Our target is a response regulatory domain-containing protein from Leptospira, possibly just one domain of it: MKVLVLDSGATVRKIISSFFPSEDFQIVEAATAKEGLDLAFQESFDLITIGMVLPDADGFSVCKIIRGSLRDKKSSACKDSKIYLITSGDIDSNRDKAIEFGFDGIYPKPSGIEEFKAVIEKIIELAYGQENTTHVVSQDHKKIAIVDDSELNLLLLGKILKKNGFQVQAFTEGKKALEFLLSTDMEISHIFTDWVMPDFSGEEFVEAMRKQNRFDSIPIAVITGLEENEGISISKLPKNVQILHKPYSERSILEYIQKN

We start from this helical minibinder: SIEEELEPLVRELRELLENFDPDDPESLREINRIYRELVDLFLEHYDELSPEVKFKVMRVAGYYERKMRRLRRERRRRRQ

Predicted starting complex, target first:
């Protein structure tokens, strides 16, 4: 099995390469689009990982060239290879483009060594798993709705969630959030809502969500300040609804999502 | 420190919000400029901030948002 690892970061390339068992895999690294393309037209690779930002091109251009360009009147030997984009960028804004340009999947660039290991193990499973080798796997695994009438609060929570690989649907109004959820086929894994909002409160929003049996399984976190807690009784909250206090930390948000 | 950069912006924004002329475009431009700088630093450095500074920034930002929301409502009524 031959793997081409194309990323501008030497540390990233070494980490990615270290997770392929050396007995079963031959790893070739490239730091630039030119190096990666030269290799992809000279050799056959079973798997290619590409970083989004390269010194001399973007990763989309590299994938497009491998899929469709000719050198010396020949297609690349990697034309039908499994090609994955690994990016620190926004998965939502890049998903459609990654599919259009011919990637088999898009994954967030993890922040730690163990997360990198998990991403690489998943890519190996998808590329060499018999049932998954014919599928385009572009997975945002979790789509999260956030509801708050404060633009700063939406920007802050949205930034935390997107930084950690989640897709975010943000609403300044509970009624609009409800209308979207009632009309969409999108699977929402978690909801974060403020409790005190003008016109349509977080309480009204939670009650409306729990009137719809299909949403009962979606965990709802009520984000509230200490002063805003006075109207909330824990014993009166519907099932699968919890309170998170302001100011929250990135860790507390991620721990909530992990546990629920 | 980033907290030493944020504290003056919080103080200045609060003072301007209390004292600005809502019919003076220059006053609104200055408030919006300081608010944007405050928000950019806050979002960039959020994980480094103490709970006290987080509360202070969020409080003045809420004040800004309420003031701007009220101003927009008043301008709509004047056009009618």
């Amino acid at each position: 099995m031959k793997v081409l690892v194309l990323d501008s970061g030497a540390t990233v390339r070494k980490i990615i390469s270290s997770f392929f068992p050396s007995e079963d895999f031959q790893i070739v690294e490239a730091a630039t689009a030119k190096e990666g393309l030269d290799l992809a037209f000279q050799e056959s690779f079973d798997l290619i990982t590409i970083g989004m930002v390269l010194p001399d091109a973007d990763g989309f251009s590299v994938c497009k060239i491998i899929r469709g360009s000719l050198r010396d009147k020949k297609s690349s030997a990697c034309k039908d290879s499994k090609i994955y984009l690994i990016t620190s960028g926004d998965i939502d804004s890049n998903r459609d483009k990654a599919i259009e340009f011919g990637f088999d999947g898009i994954y967030p660039k993890p922040s730690g060594i163990e997360e990198f290991k998990a991403v690489i193990e998943k890519i190996i499973e998808l590329a060499y798993g018999q049932e998954n080798t014919t599928h385009v796997v572009s997975q945002d695994h979790k789509k999260i709705a956030i509801v708050d009438d404060s633009e700063l609060n939406l920007l802050l929570l949205g930034k935390i969630l997107k930084k950690n690989g989640f897709q975010v649907q943000a609403f300044t109004e509970g009624k609009k959030a409800l209308e979207f959820l009632l009309s969409t086929d999108m699977e929402i894994s978690h909801i974060f809502t403020d409790w005190v909002m003008p016109d349509f409160s977080g309480e009204e929003f939670v009650e409306a969500m729990r009137k719809q049996n299909r949403f009962d399984s979606i965990p709802i976190a009520v984000i509230t300040g200490l002063e805003e807690n006075e109207g909330i009784s824990i014993s009166k909250l519907p099932k699968n609804v919890q309170i998170l206090h302001k100011p929250y930390s990135e860790r507390s948000i991620l721990e909530y999502i992990q546990k629920n | 420190s980033i907290e030493e950069e944020l504290e003056p912006l919080v103080r200045e924004l609060r003072e301007l919000l209390e004292n600005f002329d809502p019919d003076d475009p220059e006053s609104l431009r200055e408030i919006n400029r300081i608010y944007r700088e405050l928000v950019d630093l806050f979002l960039e450095h959020y994980d480094e901030l103490s709970p006290e500074v987080k509360f202070k920034v969020m409080r003045v930002a809420g004040y800004y948002e309420r003031k701007m929301r009220r101003l927009r409502r008043e301008r709509r009524r004047r056009r009618q």

Every structure and binding effect we discuss is inferred by computation, and none has been observed in an experiment.

The target offers a hydrophobic patch of Leu152, Leu155 and Leu156, with Pro247 and Tyr248 nearby. Beside it lies an acidic region that includes Asp148, Asp149 and Asp194. The binder meets this site with its second and third helices. Each round makes substitutions in the best binder so far, which we call the template, and is judged against it.

## Round 1: position 65

Changing glutamate 65 to arginine is predicted to be damaging. In the third helix, Glu65 hydrogen-bonds to the target's Ser150 and the backbone of Glu151 and Leu152. With arginine, no reliable pose emerges. A carboxylate suits the exposed backbone NH groups at the start of a target helix, and arginine presumably cannot replace it.

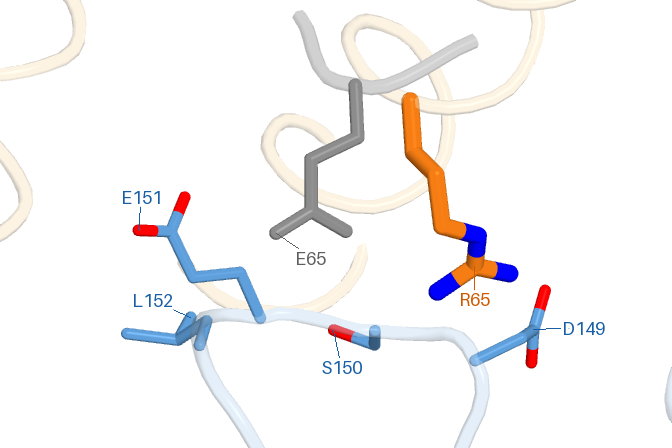
Glutamate 65 to arginine near Ser150, Glu151 and Leu152, with the old side chain gray, the new one orange and target residues blue. Only one of the repeated predictions is pictured each time, with dashes for its possible hydrogen bonds; the text counts only contacts that most of the models share.

## Round 2: positions 35, 43 and 46

We change tyrosine 35 to phenylalanine, leucine 43 to phenylalanine and tyrosine 46 to arginine, and the modelled interface deteriorates sharply. In the template's second helix, Tyr35 grazes the target's Leu152, Leu43 covers the leucine patch, and Tyr46 rests on Leu156 while hydrogen-bonding to the Tyr248 backbone. The variant cannot be placed confidently, and we cannot single out a culprit.

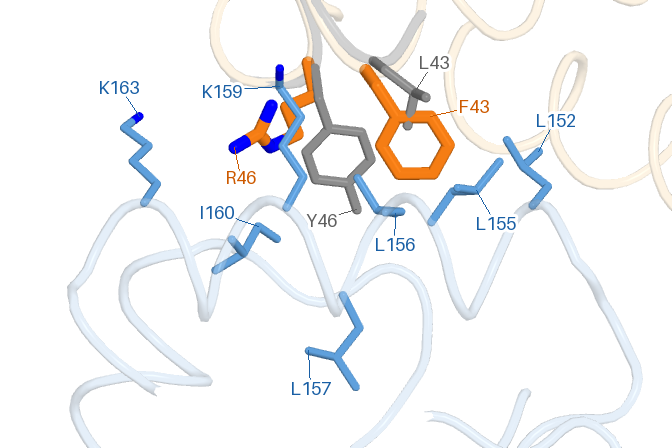
Leucine 43 to phenylalanine and tyrosine 46 to arginine, overlaid on the earlier pose near target Leu152, Leu155 and Leu156.

## Round 3: position 43

Leucine 43 to proline is predicted to impair binding. Proline still touches the target's Leu152 and Leu155 but loses Leu156, although binder Met58 gains contact with target Tyr248. The short ring probably covers the patch less well and may strain the helix.

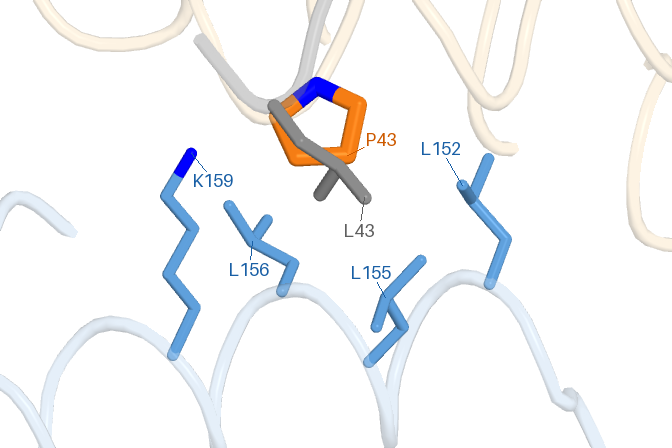
Leucine 43 to proline beside target Leu152, Leu155 and Leu156.

## Round 4: position 43

For leucine 43 to glutamine, the predicted effect is negative. Leucine's packing against the target's leucines gives way to an uncertain pose. Glutamine has the length, but its polar amide is probably a poor match for this greasy surface.

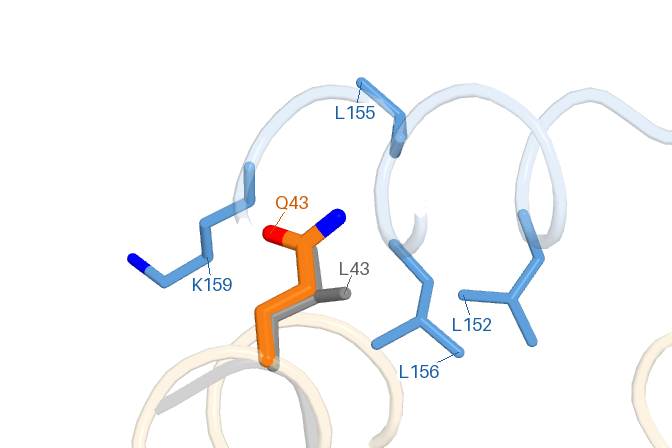
Leucine 43 to glutamine, overlaid on the earlier pose near target Leu152, Leu155 and Leu156.

## Round 5: position 46

Tyrosine 46 to aspartate is predicted to be severely deleterious, and no dependable pose remains. A short, charged side chain seems unable either to cover the target's Leu156 or to supply tyrosine's hydrogen bond to the Tyr248 backbone.

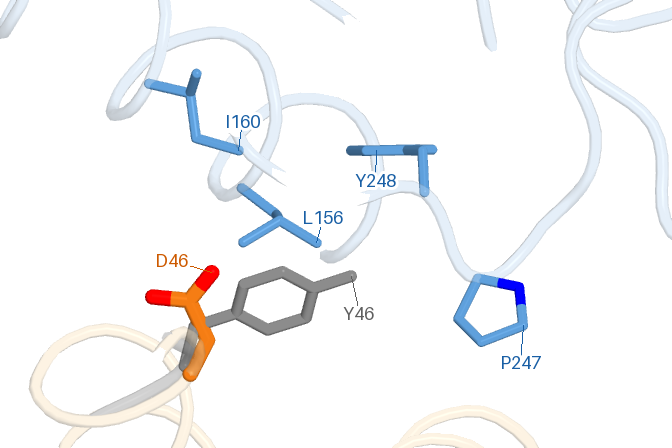
Tyrosine 46 to aspartate, overlaid on the earlier pose near target Leu156 and Tyr248.

## Round 6: position 40

Aspartate 40 to proline is predicted to be beneficial, and gives us a new template. Neither residue makes steady contact with the target here, so the contacts do not explain the gain. Proline might subtly reshape the second helix.

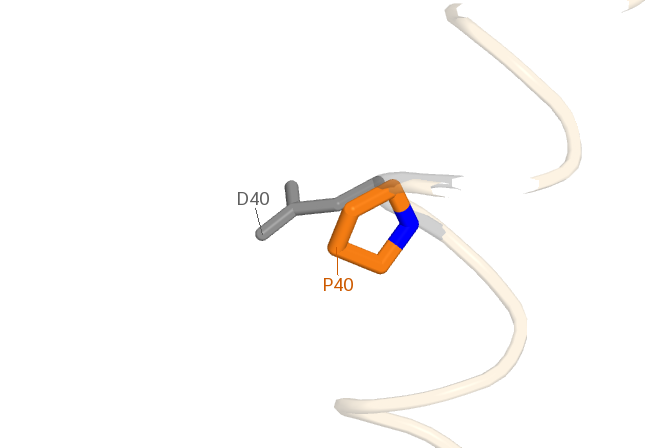
Aspartate 40 to proline, with no target residue close enough to draw.

## Round 7: position 44

With glutamate 44 to aspartate, the modelled interface improves, and we keep the substitution. Glutamate only brushes the target's Lys159, whereas aspartate forms a salt bridge with it, perhaps because the shorter chain positions the charge better. Elsewhere, binder Arg73 pairs with target Asp199, though binder Glu65 now sits near the like-charged target Glu151.

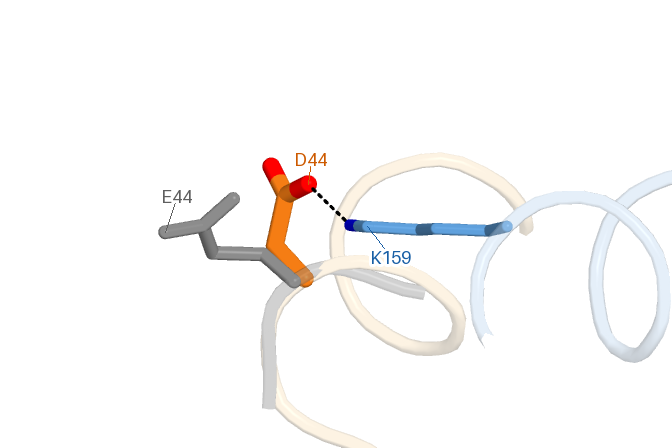
Glutamate 44 to aspartate beside target Lys159.

## Round 8: positions 7, 62 and 64

Together, glutamate 7 to leucine, glycine 62 to arginine and tyrosine 64 to alanine are predicted to be advantageous, and all enter the template. Positions 7 and 64 have no steady target contact before or after. Where glycine had none either, Arg62 reaches from the third helix to form salt bridges with the target's Asp149, Asp194 and Glu228 and a hydrogen bond to the Val196 backbone, despite the positive Lys246 nearby.

Binder Arg66 also engages target Asp149 and Val196, and binder Met58 meets target Pro247, while binder Asp47 loses its salt bridge to target Lys163. Charge complementarity is a plausible explanation, but no substitution is isolated here.

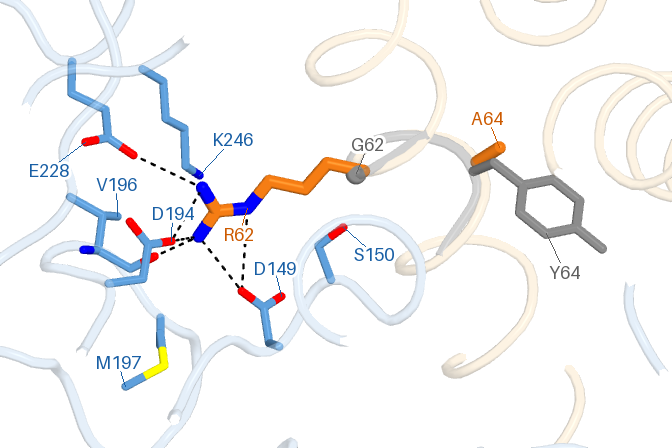
Glycine 62 to arginine and tyrosine 64 to alanine near target Asp149, Asp194 and Glu228, with the old binder overlaid on the new pose.

## Round 9: position 58

Methionine 58 to glutamine is predicted to be neutral, so the template stands. This third-helix residue trades packing on the target's Lys246, Pro247 and Tyr248 for a hydrogen bond to Asn153. Binder Asp44 and Arg62 also pick up salt bridges to target Lys159 and Asp148, respectively. Gains and losses appear to cancel.

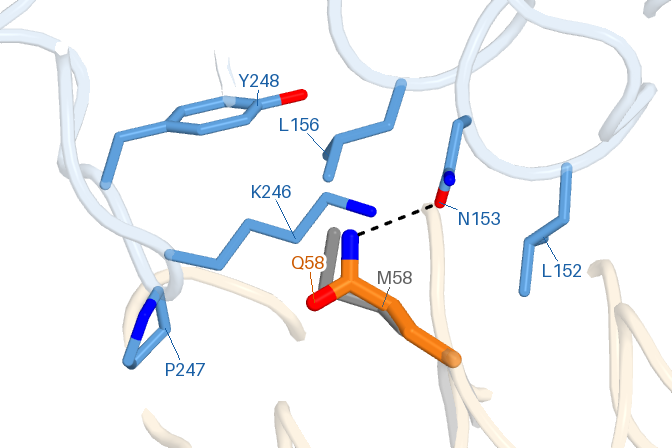
Methionine 58 to glutamine among target Asn153, Lys246, Pro247 and Tyr248.

## Round 10: position 55

Phenylalanine 55 to leucine is predicted to improve binding, and we carry it forward. In the template, phenylalanine leans on the target's Leu226. Leucine instead settles against Lys246 and Pro247, while binder Met58 loses its Pro247 contact. The smaller side chain may fit this target loop more comfortably.

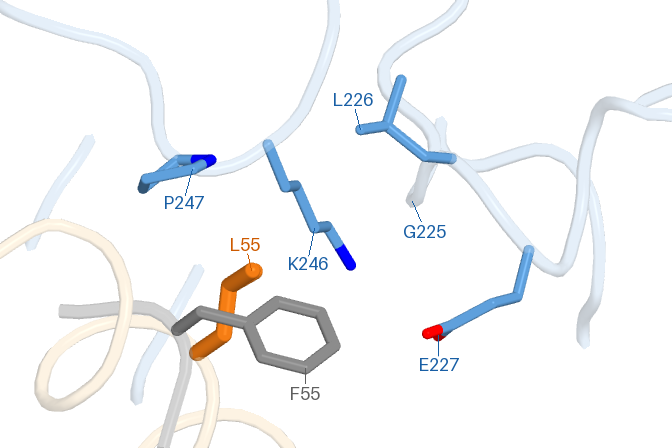
Phenylalanine 55 to leucine near target Leu226, Lys246 and Pro247.

## Round 11: position 65

The predicted effect of glutamate 65 to serine is negative. Serine makes only glancing contact, giving up the hydrogen bonds to the target's Ser150, Glu151 and Leu152. Second-helix contacts with target Thr11 and Lys14 also disappear. Taken with round 1, this suggests that glutamate's reach and hydrogen bonding outweigh any repulsion from Glu151.

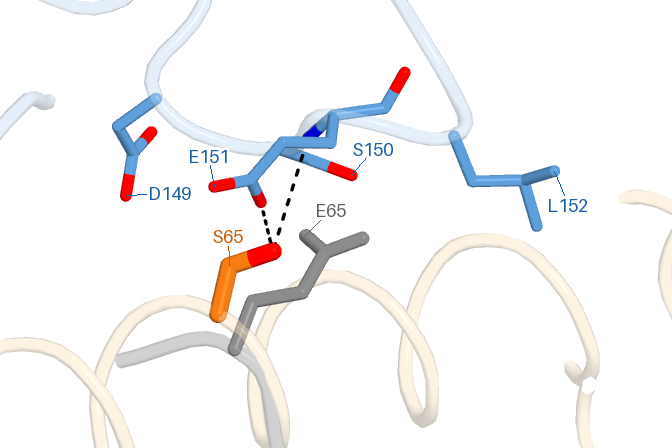
Glutamate 65 to serine beside target Ser150, Glu151 and Leu152.

## Round 12: position 58

Methionine 58 to phenylalanine is predicted to be deleterious. Methionine now rests only on the target's Tyr248, and the ring adds Asn153, Leu156, Lys246 and Pro247. However, binder Phe42 loses its contact with Leu156. The rigid ring may crowd the interface, so touching more need not mean fitting better.

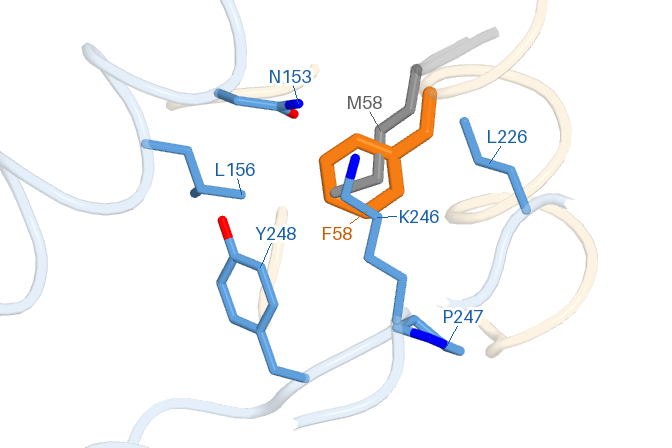
Methionine 58 to phenylalanine among target Asn153, Leu156, Pro247 and Tyr248.

## Round 13: position 58

On the current template, methionine 58 to glutamine is predicted to be tolerated, with no real gain, and methionine stays. A hydrogen bond to the target's Asn153 replaces packing on Tyr248. Slenderness and flexibility seem to matter more here than polarity.

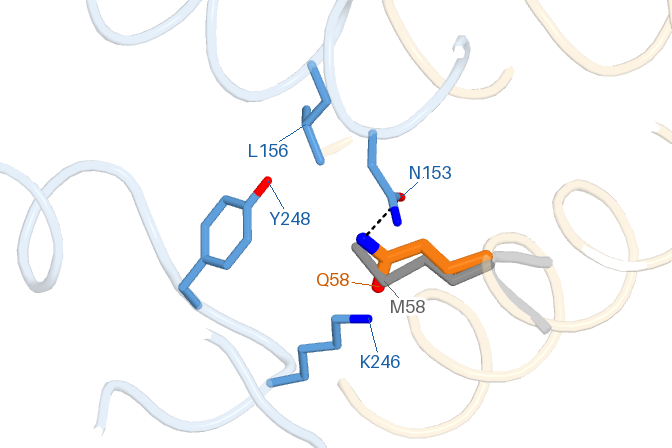
Methionine 58 to glutamine near target Asn153 and Tyr248.

## Round 14: position 46

When we change tyrosine 46 to phenylalanine, the modelled interface deteriorates. The ring still lies against the target's Leu156 and also packs against Tyr248, but the hydrogen bond to that residue's backbone is gone. Alongside round 5, this suggests that the position needs both ring and hydroxyl.

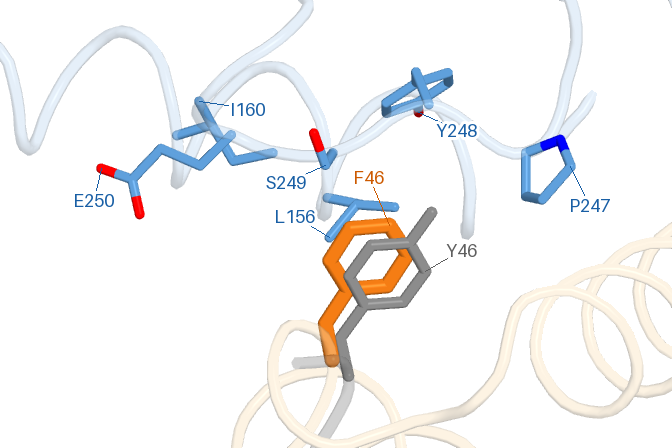
Tyrosine 46 to phenylalanine near target Leu156 and Tyr248.

## Round 15: positions 36, 43 and 61

Combining arginine 36 to glutamine, leucine 43 to phenylalanine and alanine 61 to valine is predicted to be damaging. Position 36 loses its backbone hydrogen bond to the target's Thr11. Phe43 keeps Lys14, Leu155 and Leu156 but loses Leu152, which Val61 touches as alanine did. Binder Val39 also leaves target Thr11 and Leu152. Added bulk may push the helices away, though we cannot apportion the blame.

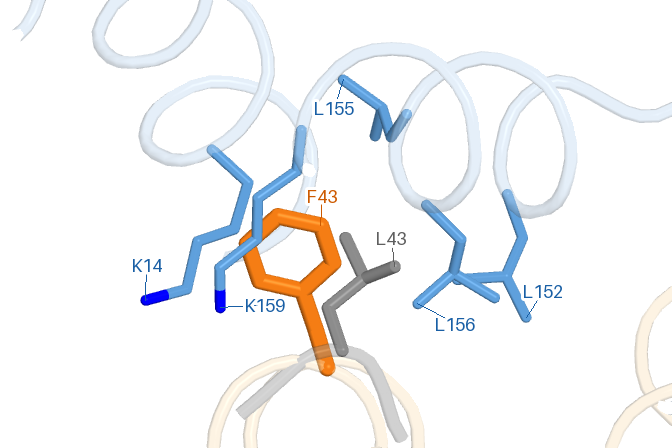
Leucine 43 to phenylalanine near target Lys14, Leu152, Leu155 and Leu156.

## Round 16: position 37

Glutamate 37 to valine is predicted to be neutral, and we do not adopt it. Neither side chain steadily engages the target, which may explain the indifference, although binder Phe42 loses contact with target Leu156.

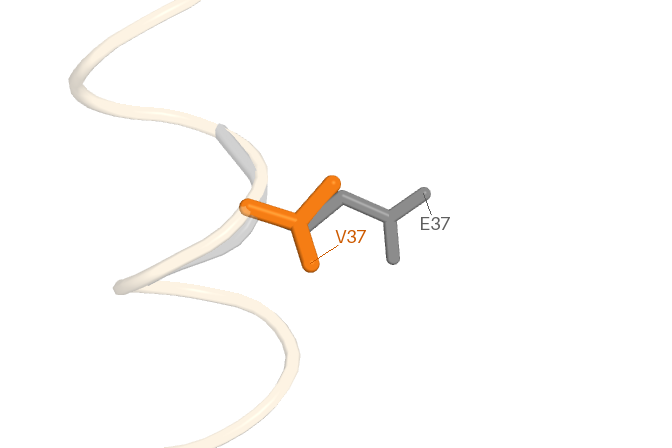
Glutamate 37 to valine, with the old binder overlaid on the new pose and no target residue close enough to draw.

## Round 17: position 62

Arginine 62 to histidine is predicted to impair binding. In this template, arginine forms salt bridges with the target's Asp148, Asp149 and Asp194. Histidine, shorter and mostly uncharged, only hydrogen-bonds to Asp149 and packs against it and Ser150. Second-helix contacts with target Thr11 and Leu156 also lapse. We infer that the acidic pocket prefers a long, positive side chain.

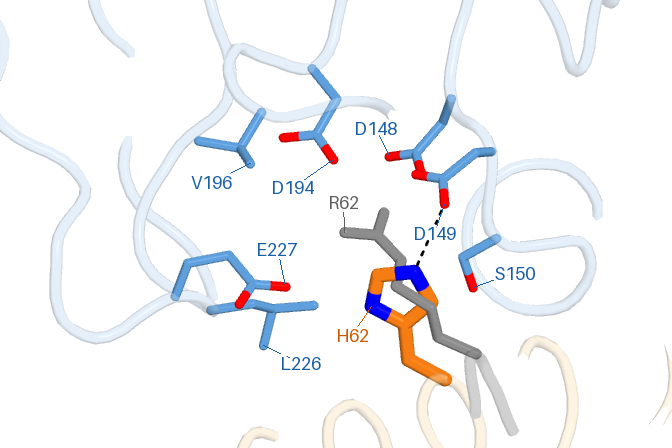
Arginine 62 to histidine near target Asp148, Asp149 and Asp194.

## What this target wants

The best design overall is the template from round 10: SIEEELLPLVRELRELLENFDPDDPESLREINRIYRELVPLFLDHYDELSPEVKLKVMRVARYAERKMRRLRRERRRRRQ

It carries Leu7, Pro40, Asp44, Leu55, Arg62 and Ala64. Its modelled interface is confident and greatly improved over the start. In this complex, binder Pro40 touches target Ala10, and binder Asp44 pairs with target Lys14.

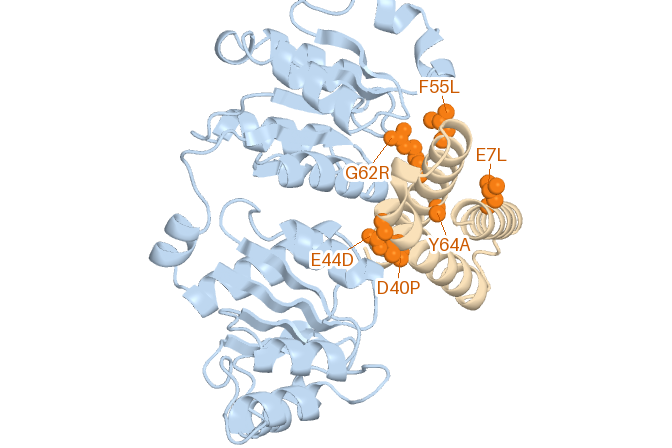
The final complex, with the target pale blue, the binder pale orange and side chains that differ from the start as orange spheres.

The predictions favor a hydrophobic face against the target's leucine patch, with binder Leu43 supported by Val39, Phe42 and Ala61. They favor tyrosine at 46 for its ring and hydroxyl, and glutamate at 65 to cap the target helix beside Ser150. For the acidic region they favor arginine at 62, accompanied in the model by binder Arg59, Arg66, Arg69 and Arg73. They also prefer leucine at 55 against target Pro247, flexible methionine or glutamine at 58, aspartate at 44 and, for unclear reasons, proline at 40.

The same predictions argue against proline or glutamine at 43, phenylalanine at 58, and substitutions that give up the hydrogen bonds at 46 and 65 or the charge and reach at 62.